# Substitutions in a minibinder against prepilin peptidase

The target is prepilin peptidase.

Target sequence: MKLSEVKARLEQLHQDAQKFDFKNRGHKKPLFDEHLFSASNILLQPCVIEAERNLDKIITLSKQGISTSSSEIWVKKFTEQLEAIERVLLIANTHTDTALECKSLEQLRADLKQHQVWEQKLCTLVRQQEQCLTDDQTTKLQLISTEQRLQRCRNAMNAIQHTINQKMRFI

Starting binder: SEDELIFRIEATLGDPPDAVIFPELVRNPRSGELKIIVKVFFRGSPEEAERLKEEYERKLKKFKEEEGESFETKIIFTN

Predicted structure:
């Protein structure tokens, strides 16, 4: 593998790790075995930074013209680190992740509370529109629209609750 | 989910007193990309309809920027 290809791969991983950590801010379970990374077990970006530093060390040793068993150990460690980071990102990408799965627990709970407020308002609006329902197409369309919004709000609340429950299993 | 996306769009556009909106999901048959068509039933003058369309276009542009979304949206006014 050429050095330029490795650096390009790491640059992409750095960007992907930032996005991963932002989307998973509430995640508290270890991502990796403690022996693989010393920086962090919870956030991916610090792990990519550690791998970048290890690559810099490998490059420095290579420029000194020293090829030792210590150099081979660092290359093996770096390779294992790189593969582990890529596996986490691959799993995240192959699951049909929703925007909800990328949100923190704090954000999910705030979203749930906001949707509960919207649900109550929409329930009240449906009742009012039912009371004002006539044969006029406009009143019928308004009721249909509001009923669809209420159902979507309830579906969203169920999805948010399910995602909260799934994230709590990994804490 | 698709339901959450449509609900967020409905919440963003709001409820003006003379309009009823119906967002729909459509896939582009050539690219397979997701497209959101917002049908608007509006009782008002053509000038009011144009102002409302411009307002909705601004709101959807801001929504897509804030959410980091790139899906196509179209607004269609109907009677």
């Amino acid at each position: 593998m050429k050095l330029s290809e490795v650096k390009a791969r790491l640059e992409q991983l750095h960007q992907d790790a930032q996005k991963f950590d932002f989307k998973n801010r509430g995640h508290k379970k270890p991502l990796f075995d403690e022996h693989l990374f010393s920086a962090s077990n919870i956030l991916l970006q610090p792990c990519v930074i550690e791998a970048e530093r290890n690559l810099d060390k490998i490059i420095t040793l290579s420029k000194q013209g020293i090829s030792t068993s210590s150099s081979e150990i660092w290359v093996k460690k770096f390779t294992e680190q790189l593969e582990a980071i890529e596996r986490v990102l691959l799993i995240a990408n192959t699951h049909t992740d929703t925007a909800l799965e990328c949100k923190s627990l704090e954000q999910l709970r705030a979203d749930l509370k906001q949707h509960q407020v919207w649900e109550q308002k929409l329930c009240t609006l449906v009742r009012q529109q039912e009371q004002c329902l006539t044969d006029d197409q406009t009143t019928k369309l308004q009721l249909i629209s509001t009923e669809q919004r209420l159902q979507r709000c309830r579906n969203a609340m169920n999805a948010i609750q399910h995602t909260i429950n799934q994230k709590m299993r990994f804490i | 989910s698709e339901d959450e996306l449509i609900f967020r769009i409905e919440a963003t556009l709001g409820d003006p007193p003379d309009a009823v909106i119906f967002p729909e999901l459509v896939r582009n048959p050539r690219s397979g990309e997701l497209k959101i068509i917002v049908k608007v039933f509006f009782r008002g003058s053509p000038e009011e309809a144009e102002r409302l369309k411009e307002e909705y276009e601004r709101k959807l542009k801001k929504f897509k920027e804030e959410e980091g979304e790139s899906f196509e949206t179209k607004i269609i006014f109907t009677n």

All structures and binding effects described here are computed, and none has been measured.

## The first helix and the strands

The first mutant combines D3Q, F22E and P23A. Binder D3 contacts target R152 and N155, F22 lies against target L141, I144, S145 and Q148, and P23 grazes target R152. The set is predicted to be very harmful. No reliable pose emerges, plausibly because glutamate brings a charge to a largely nonpolar patch.

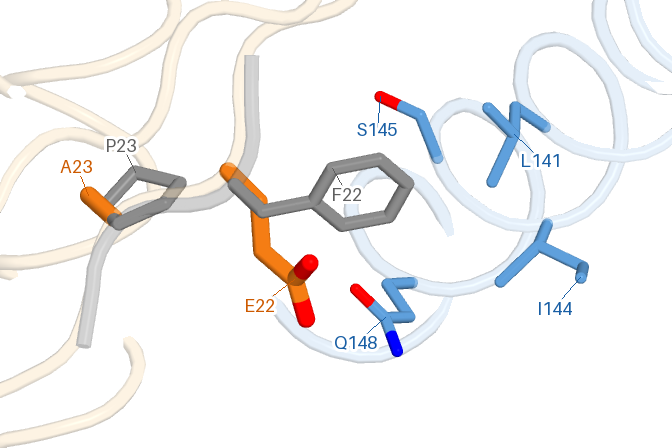
F22E and P23A overlaid on the earlier pose near target L141, I144 and Q148, with old side chains gray, new ones orange and target residues blue. Here and below, any dashes link polar atoms that lie close in one sampled model; some don't hold up in repeat predictions, and the text doesn't count them.

Next come D3E, E4R, F7R and P23D. Binder E4 hydrogen-bonds to target H115, while F7 nestles among target H115, W118, L122, R152 and C153. This mutant ranks far worse than the start and has no dependable pose. An arginine replacing the ring beside target R152 is a likely culprit.

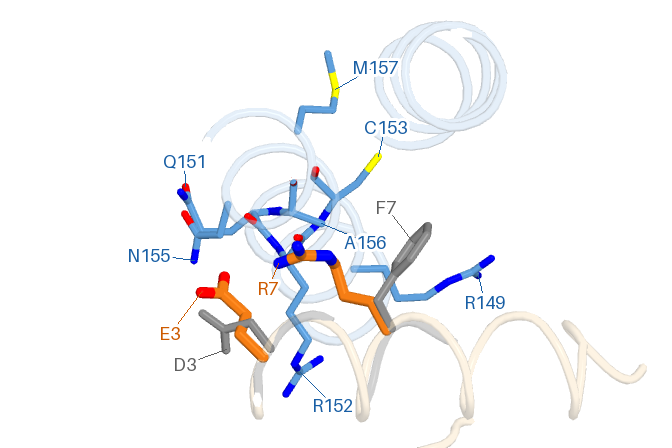
F7R and D3E overlaid on the earlier pose near target R149, R152 and N155.

S1T, D3P, E4L and F22L change the free N-terminus, the partners of target N155 and H115, and the ring on target L141. Together they are predicted to diminish binding sharply. Placement becomes uncertain, perhaps because neither proline nor leucine can supply the old side-chain hydrogen bonds.

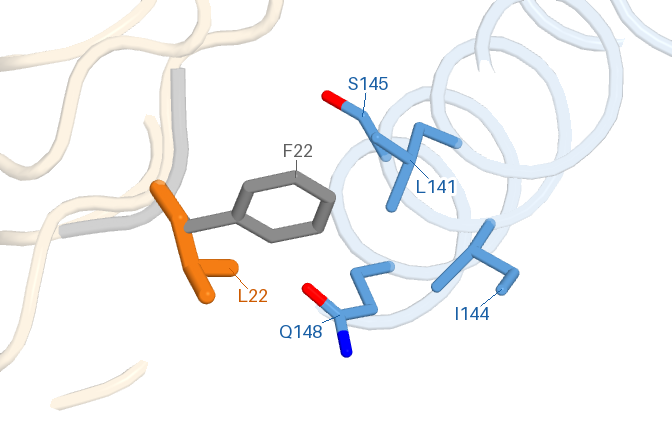
F22L overlaid on the earlier pose near target L141, I144, S145 and Q148.

Another mutant joins F22L to S1A, I21L and R43K. Binder I21 makes a backbone hydrogen bond to target S145, and R43 engages target D136 and T138. It underperforms in silico, with no convincing pose. These substitutions are conservative, so exact shape may matter.

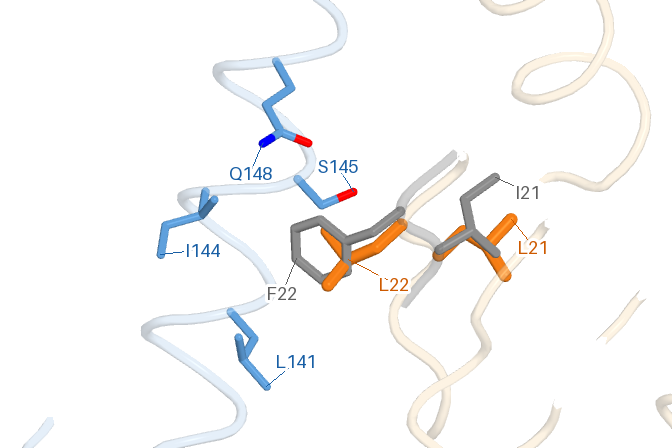
F22L and I21L beside target L141, I144, S145 and Q148.

F22Q, F41M and R43L replace both binder rings on target L141, plus the salt bridge to target D136. The result is predicted to be strongly deleterious. The complex is unreliable, and I suspect this end of the interface loses too much support at once.

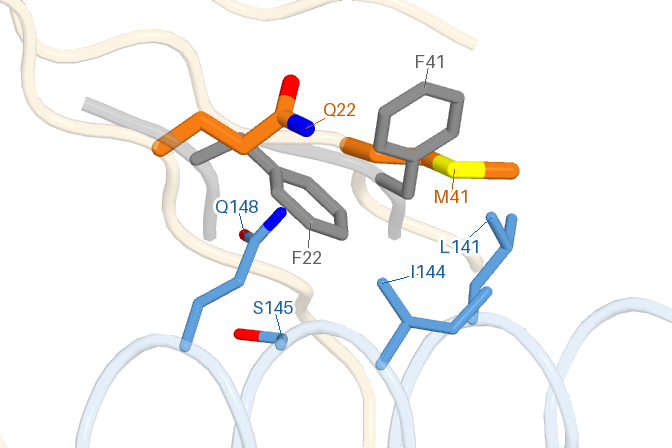
F22Q and F41M beside target L141, I144, S145 and Q148.

D3E, E4H and R43S alter the polar partners of target N155, H115 and D136. The mutant ranks worse and finds no clear pose. Since the binder's rings are intact, polar contacts probably contribute too.

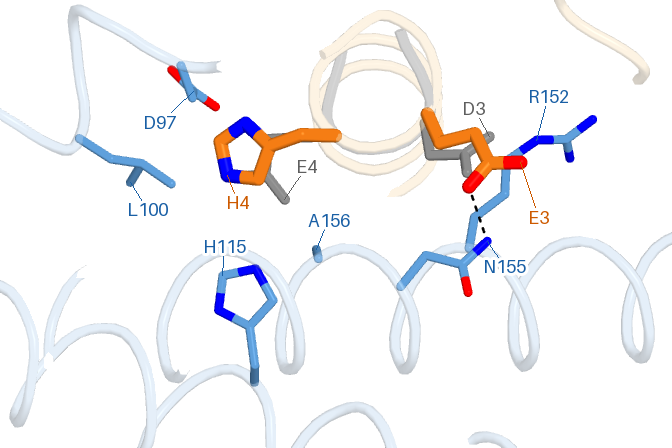
E4H and D3E near target H115, R152 and N155.

S1N, E10D and P23S include one substantial contact, binder E10, which touches target R149 and pairs with target R152. They are predicted to be harmful. No trustworthy pose shows why, though aspartate may be too short for the salt bridge.

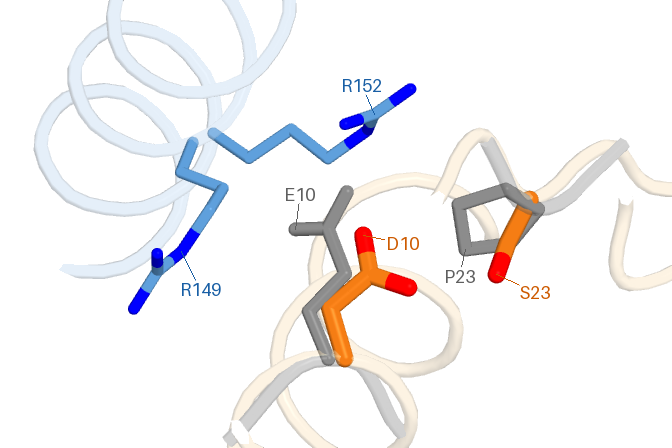
E10D and P23S overlaid on the earlier pose near target R149 and R152.

Now take E4Y, I6L, R8M and P16H. Binder E4 meets target H115 and A156, I6 leans on target R152, R8 pairs with target D111, and P16 has no steady partner. This mutant ranks far worse, so the start remains the current lead. With the binding mode unresolved, no single substitution can be blamed.

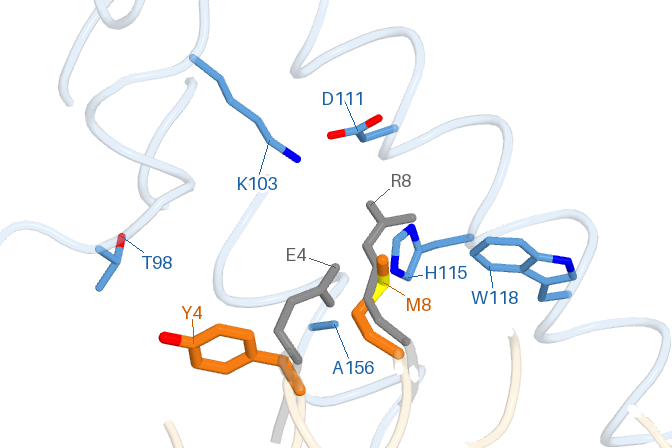
E4Y and R8M overlaid on the earlier pose near target K103, D111 and H115.

## The loop and helix around target W118 and R149

A11Q and V20P change a binder alanine with no lasting contact and a loop valine on target L141 and Q142. The pair is predicted to boost binding greatly and becomes the current lead. In a shifted pose, Q11 rests on target W118 and hydrogen-bonds to target R149, while P20 keeps valine's partners. Binder F7 also gains target R149, and binder R8 gains target W118. Glutamine may fill unused space and proline may stiffen the loop, but their contributions cannot be separated.

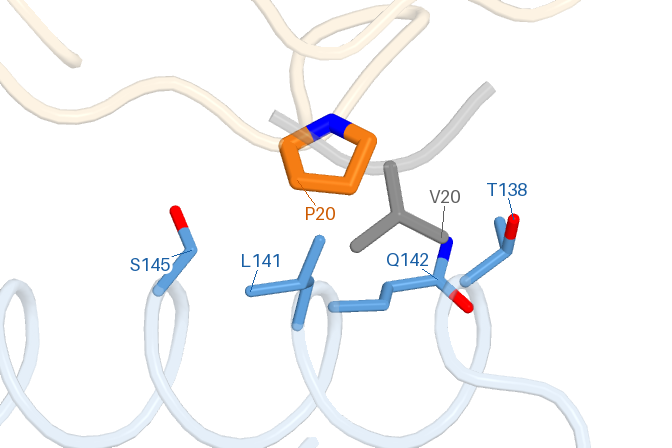
V20P beside target T138, L141, Q142 and S145.

G14M and P20M replace a glycine skimming target R149 and the proline on target L141 and Q142. This mutant underperforms the current lead in silico. M14 reaches target R149 and M20 retains proline's partners, but binder R8 loses target W118 and F22 loses target Q148. The loop may depend on the distinctive backbone preferences of glycine or proline.

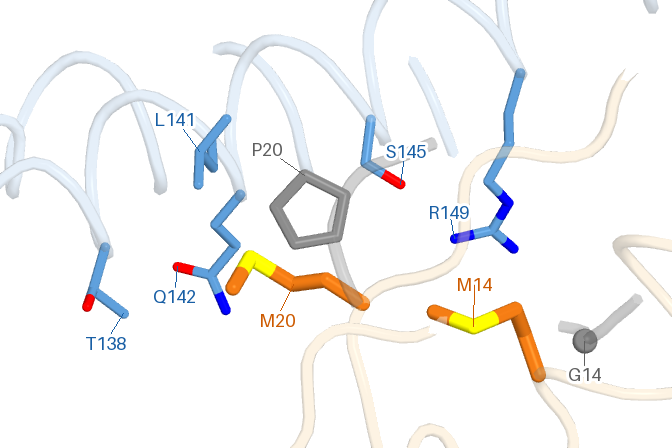
P20M and G14M near target L141, Q142 and R149.

F7M and I21V alter the ring beside target W118 and the strand residue bonded to target S145. They are predicted to be highly deleterious, leaving no credible pose. Valine can still offer a backbone bond, so losing the flat ring seems the likelier cause.

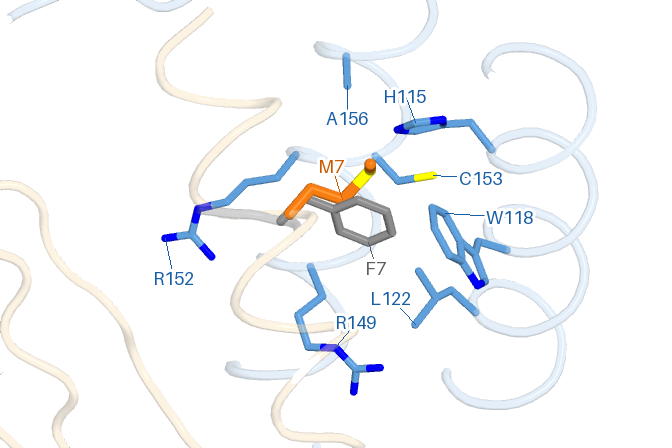
F7M overlaid on the earlier pose among target H115, W118, L122 and R152.

F7H, Q11W and D15W change two binder neighbors of target W118 and an aspartate paired with target K121. The combination ranks worse. Both tryptophans contact target K121 and L122, but the aspartate's salt bridge is gone and H7 keeps only target W118 and C153. Added bulk nearby apparently cannot make up for those losses.

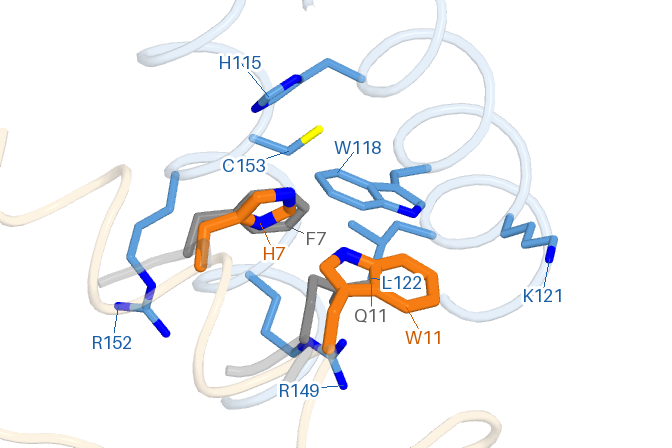
F7H and Q11W among target W118, K121, L122 and C153.

P16G and E69Y replace a binder proline touching target L125 and a glutamate with no regular partner. The mutant is predicted to be neutral and is not kept. G16 merely brushes target Q142 and Y69 finds no steady contact, suggesting that the proline's packing is dispensable.

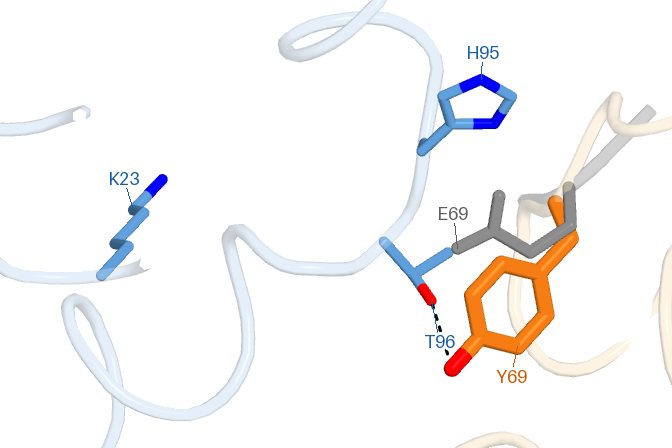
E69Y near target K23, H95 and T96.

## The helices near target A99 and D111

E4Y returns, now with Q11E and P16A. In the current lead, binder E4 touches target A156 and sits near the like charge of target D111, Q11 spans target W118 and R149, and P16 meets target L125. The mutant outperforms in silico and takes over as the current lead.

Y4 lies against target L100, D111, H115, A156 and I160, hydrogen-bonding to target K103 and D111. E11 forms a salt bridge with target R149, and A16 only grazes target Q142. Trading repulsion for a ring with a hydroxyl probably helps, although the earlier E4Y mutant shows that tyrosine guarantees nothing in other company.

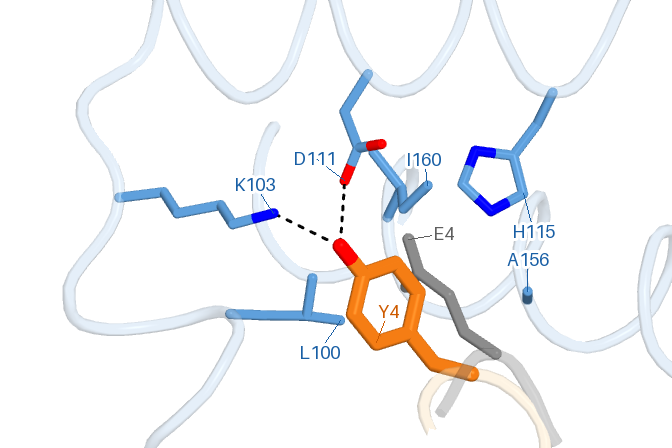
E4Y, with the old binder overlaid on the new pose, among target L100, K103, D111, H115 and I160.

E2G and E67W arrive with two reversions, E11Q and A16P. Binder E2 skims target K23 and T96, E67 has no steady partner, E11 pairs with target R149, and A16 brushes target Q142. The set is predicted to be beneficial, and all four carry forward.

W67, on the second helix, reaches target A99, while G2 and P16 make no lasting contact. Target R149 loses its salt bridges to binder E11 and D15 but gains a hydrogen bond to Q11 and backbone bonds with binder E10 and G14. Binder D15 also bonds to target W118. The gain could come from this network, the wider footprint or both.

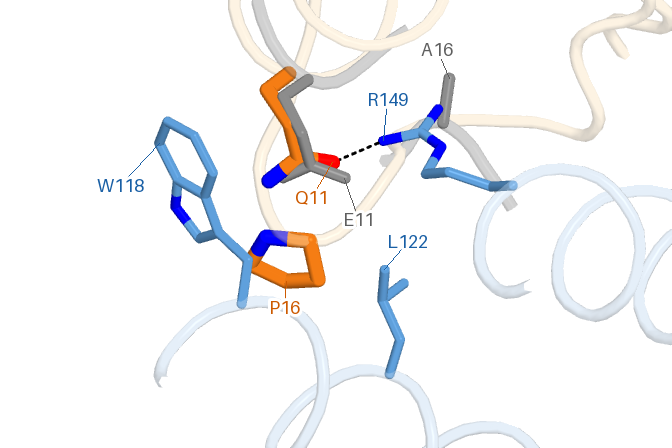
E11Q and A16P near target W118, L122 and R149.

## The strands and the rim

I21L, P23I and F41P change binder residues contacting target S145, R152 and L141, respectively. They are predicted to diminish binding. All those contacts vanish, as do the hydrogen bonds from binder E10, Q11 and G14 to target R149. Proline lacks a backbone NH and may distort the second strand.

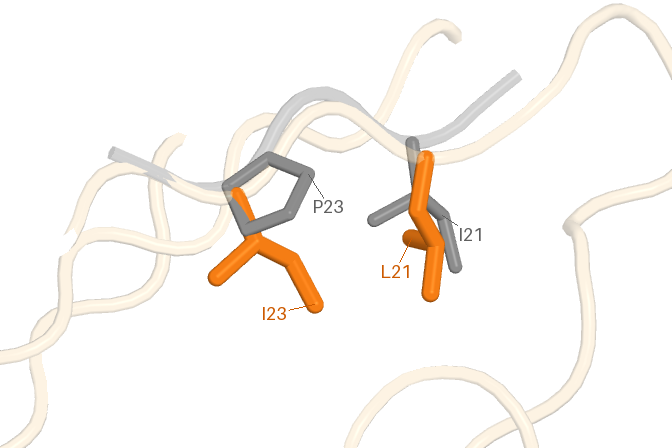
I21L and P23I, with the old binder overlaid on the new pose and no target residue near enough to draw.

Consider Q11E, P20I, R27F and E69I. Binder Q11 bonds to target R149, P20 sits on target L141 and Q142, R27 has no regular partner, and E69 now bonds to target T98. The mutant ranks worse. F27 gains target F20, N24, I91 and A92, and I20 keeps proline's partners. Salt bridges to target R149 return, but its backbone bonds disappear, along with hydrogen bonds to target W118 and T98. Those losses may outweigh the new patch.

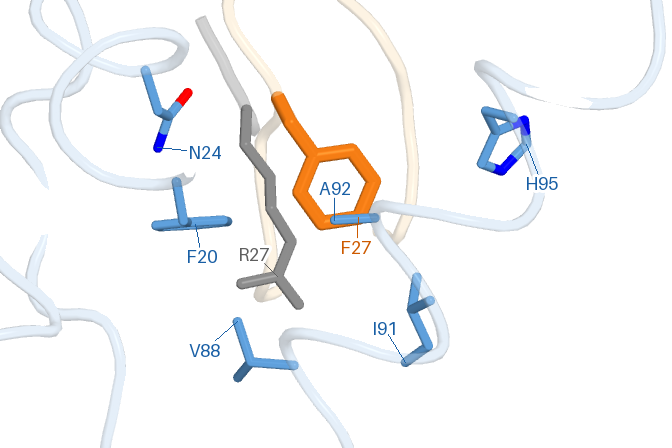
R27F, with the old binder overlaid on the new pose, near target F20, N24, I91 and A92.

## The whole interface

The best design carries E2G, E4Y, A11Q, V20P and E67W, and ranks far better than the start in silico.

Final binder: SGDYLIFRIEQTLGDPPDAPIFPELVRNPRSGELKIIVKVFFRGSPEEAERLKEEYERKLKKFKEEWGESFETKIIFTN

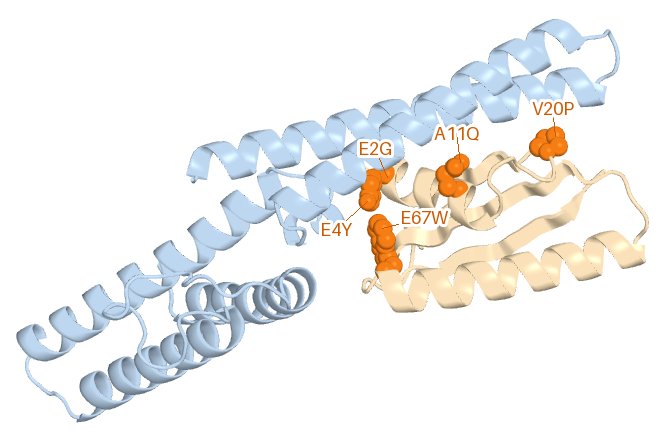
The final complex, with the target pale blue, the binder pale orange and side chains that differ from the start as orange spheres.

Every mutant carries several substitutions, so preferences at single positions are inferences. The predictions favor aromatic anchors on the binder: F7 between target W118 and R152, F22 and F41 on target L141, and Y4 reaching target K103 and D111. Around these, they favor binder E10 pairing with target R152, R43 pairing with target D136, and a medium-length polar residue at binder position 11 spanning target W118 and R149. They also support G14 and P20 in the binder loop, an intact backbone bond from I21 to target S145, and possibly W67 on target A99.

The things to avoid are replacing the anchor rings, even with leucine or methionine, shortening the salt-bridging side chains, and adding hydrophobic bulk at the expense of existing contacts.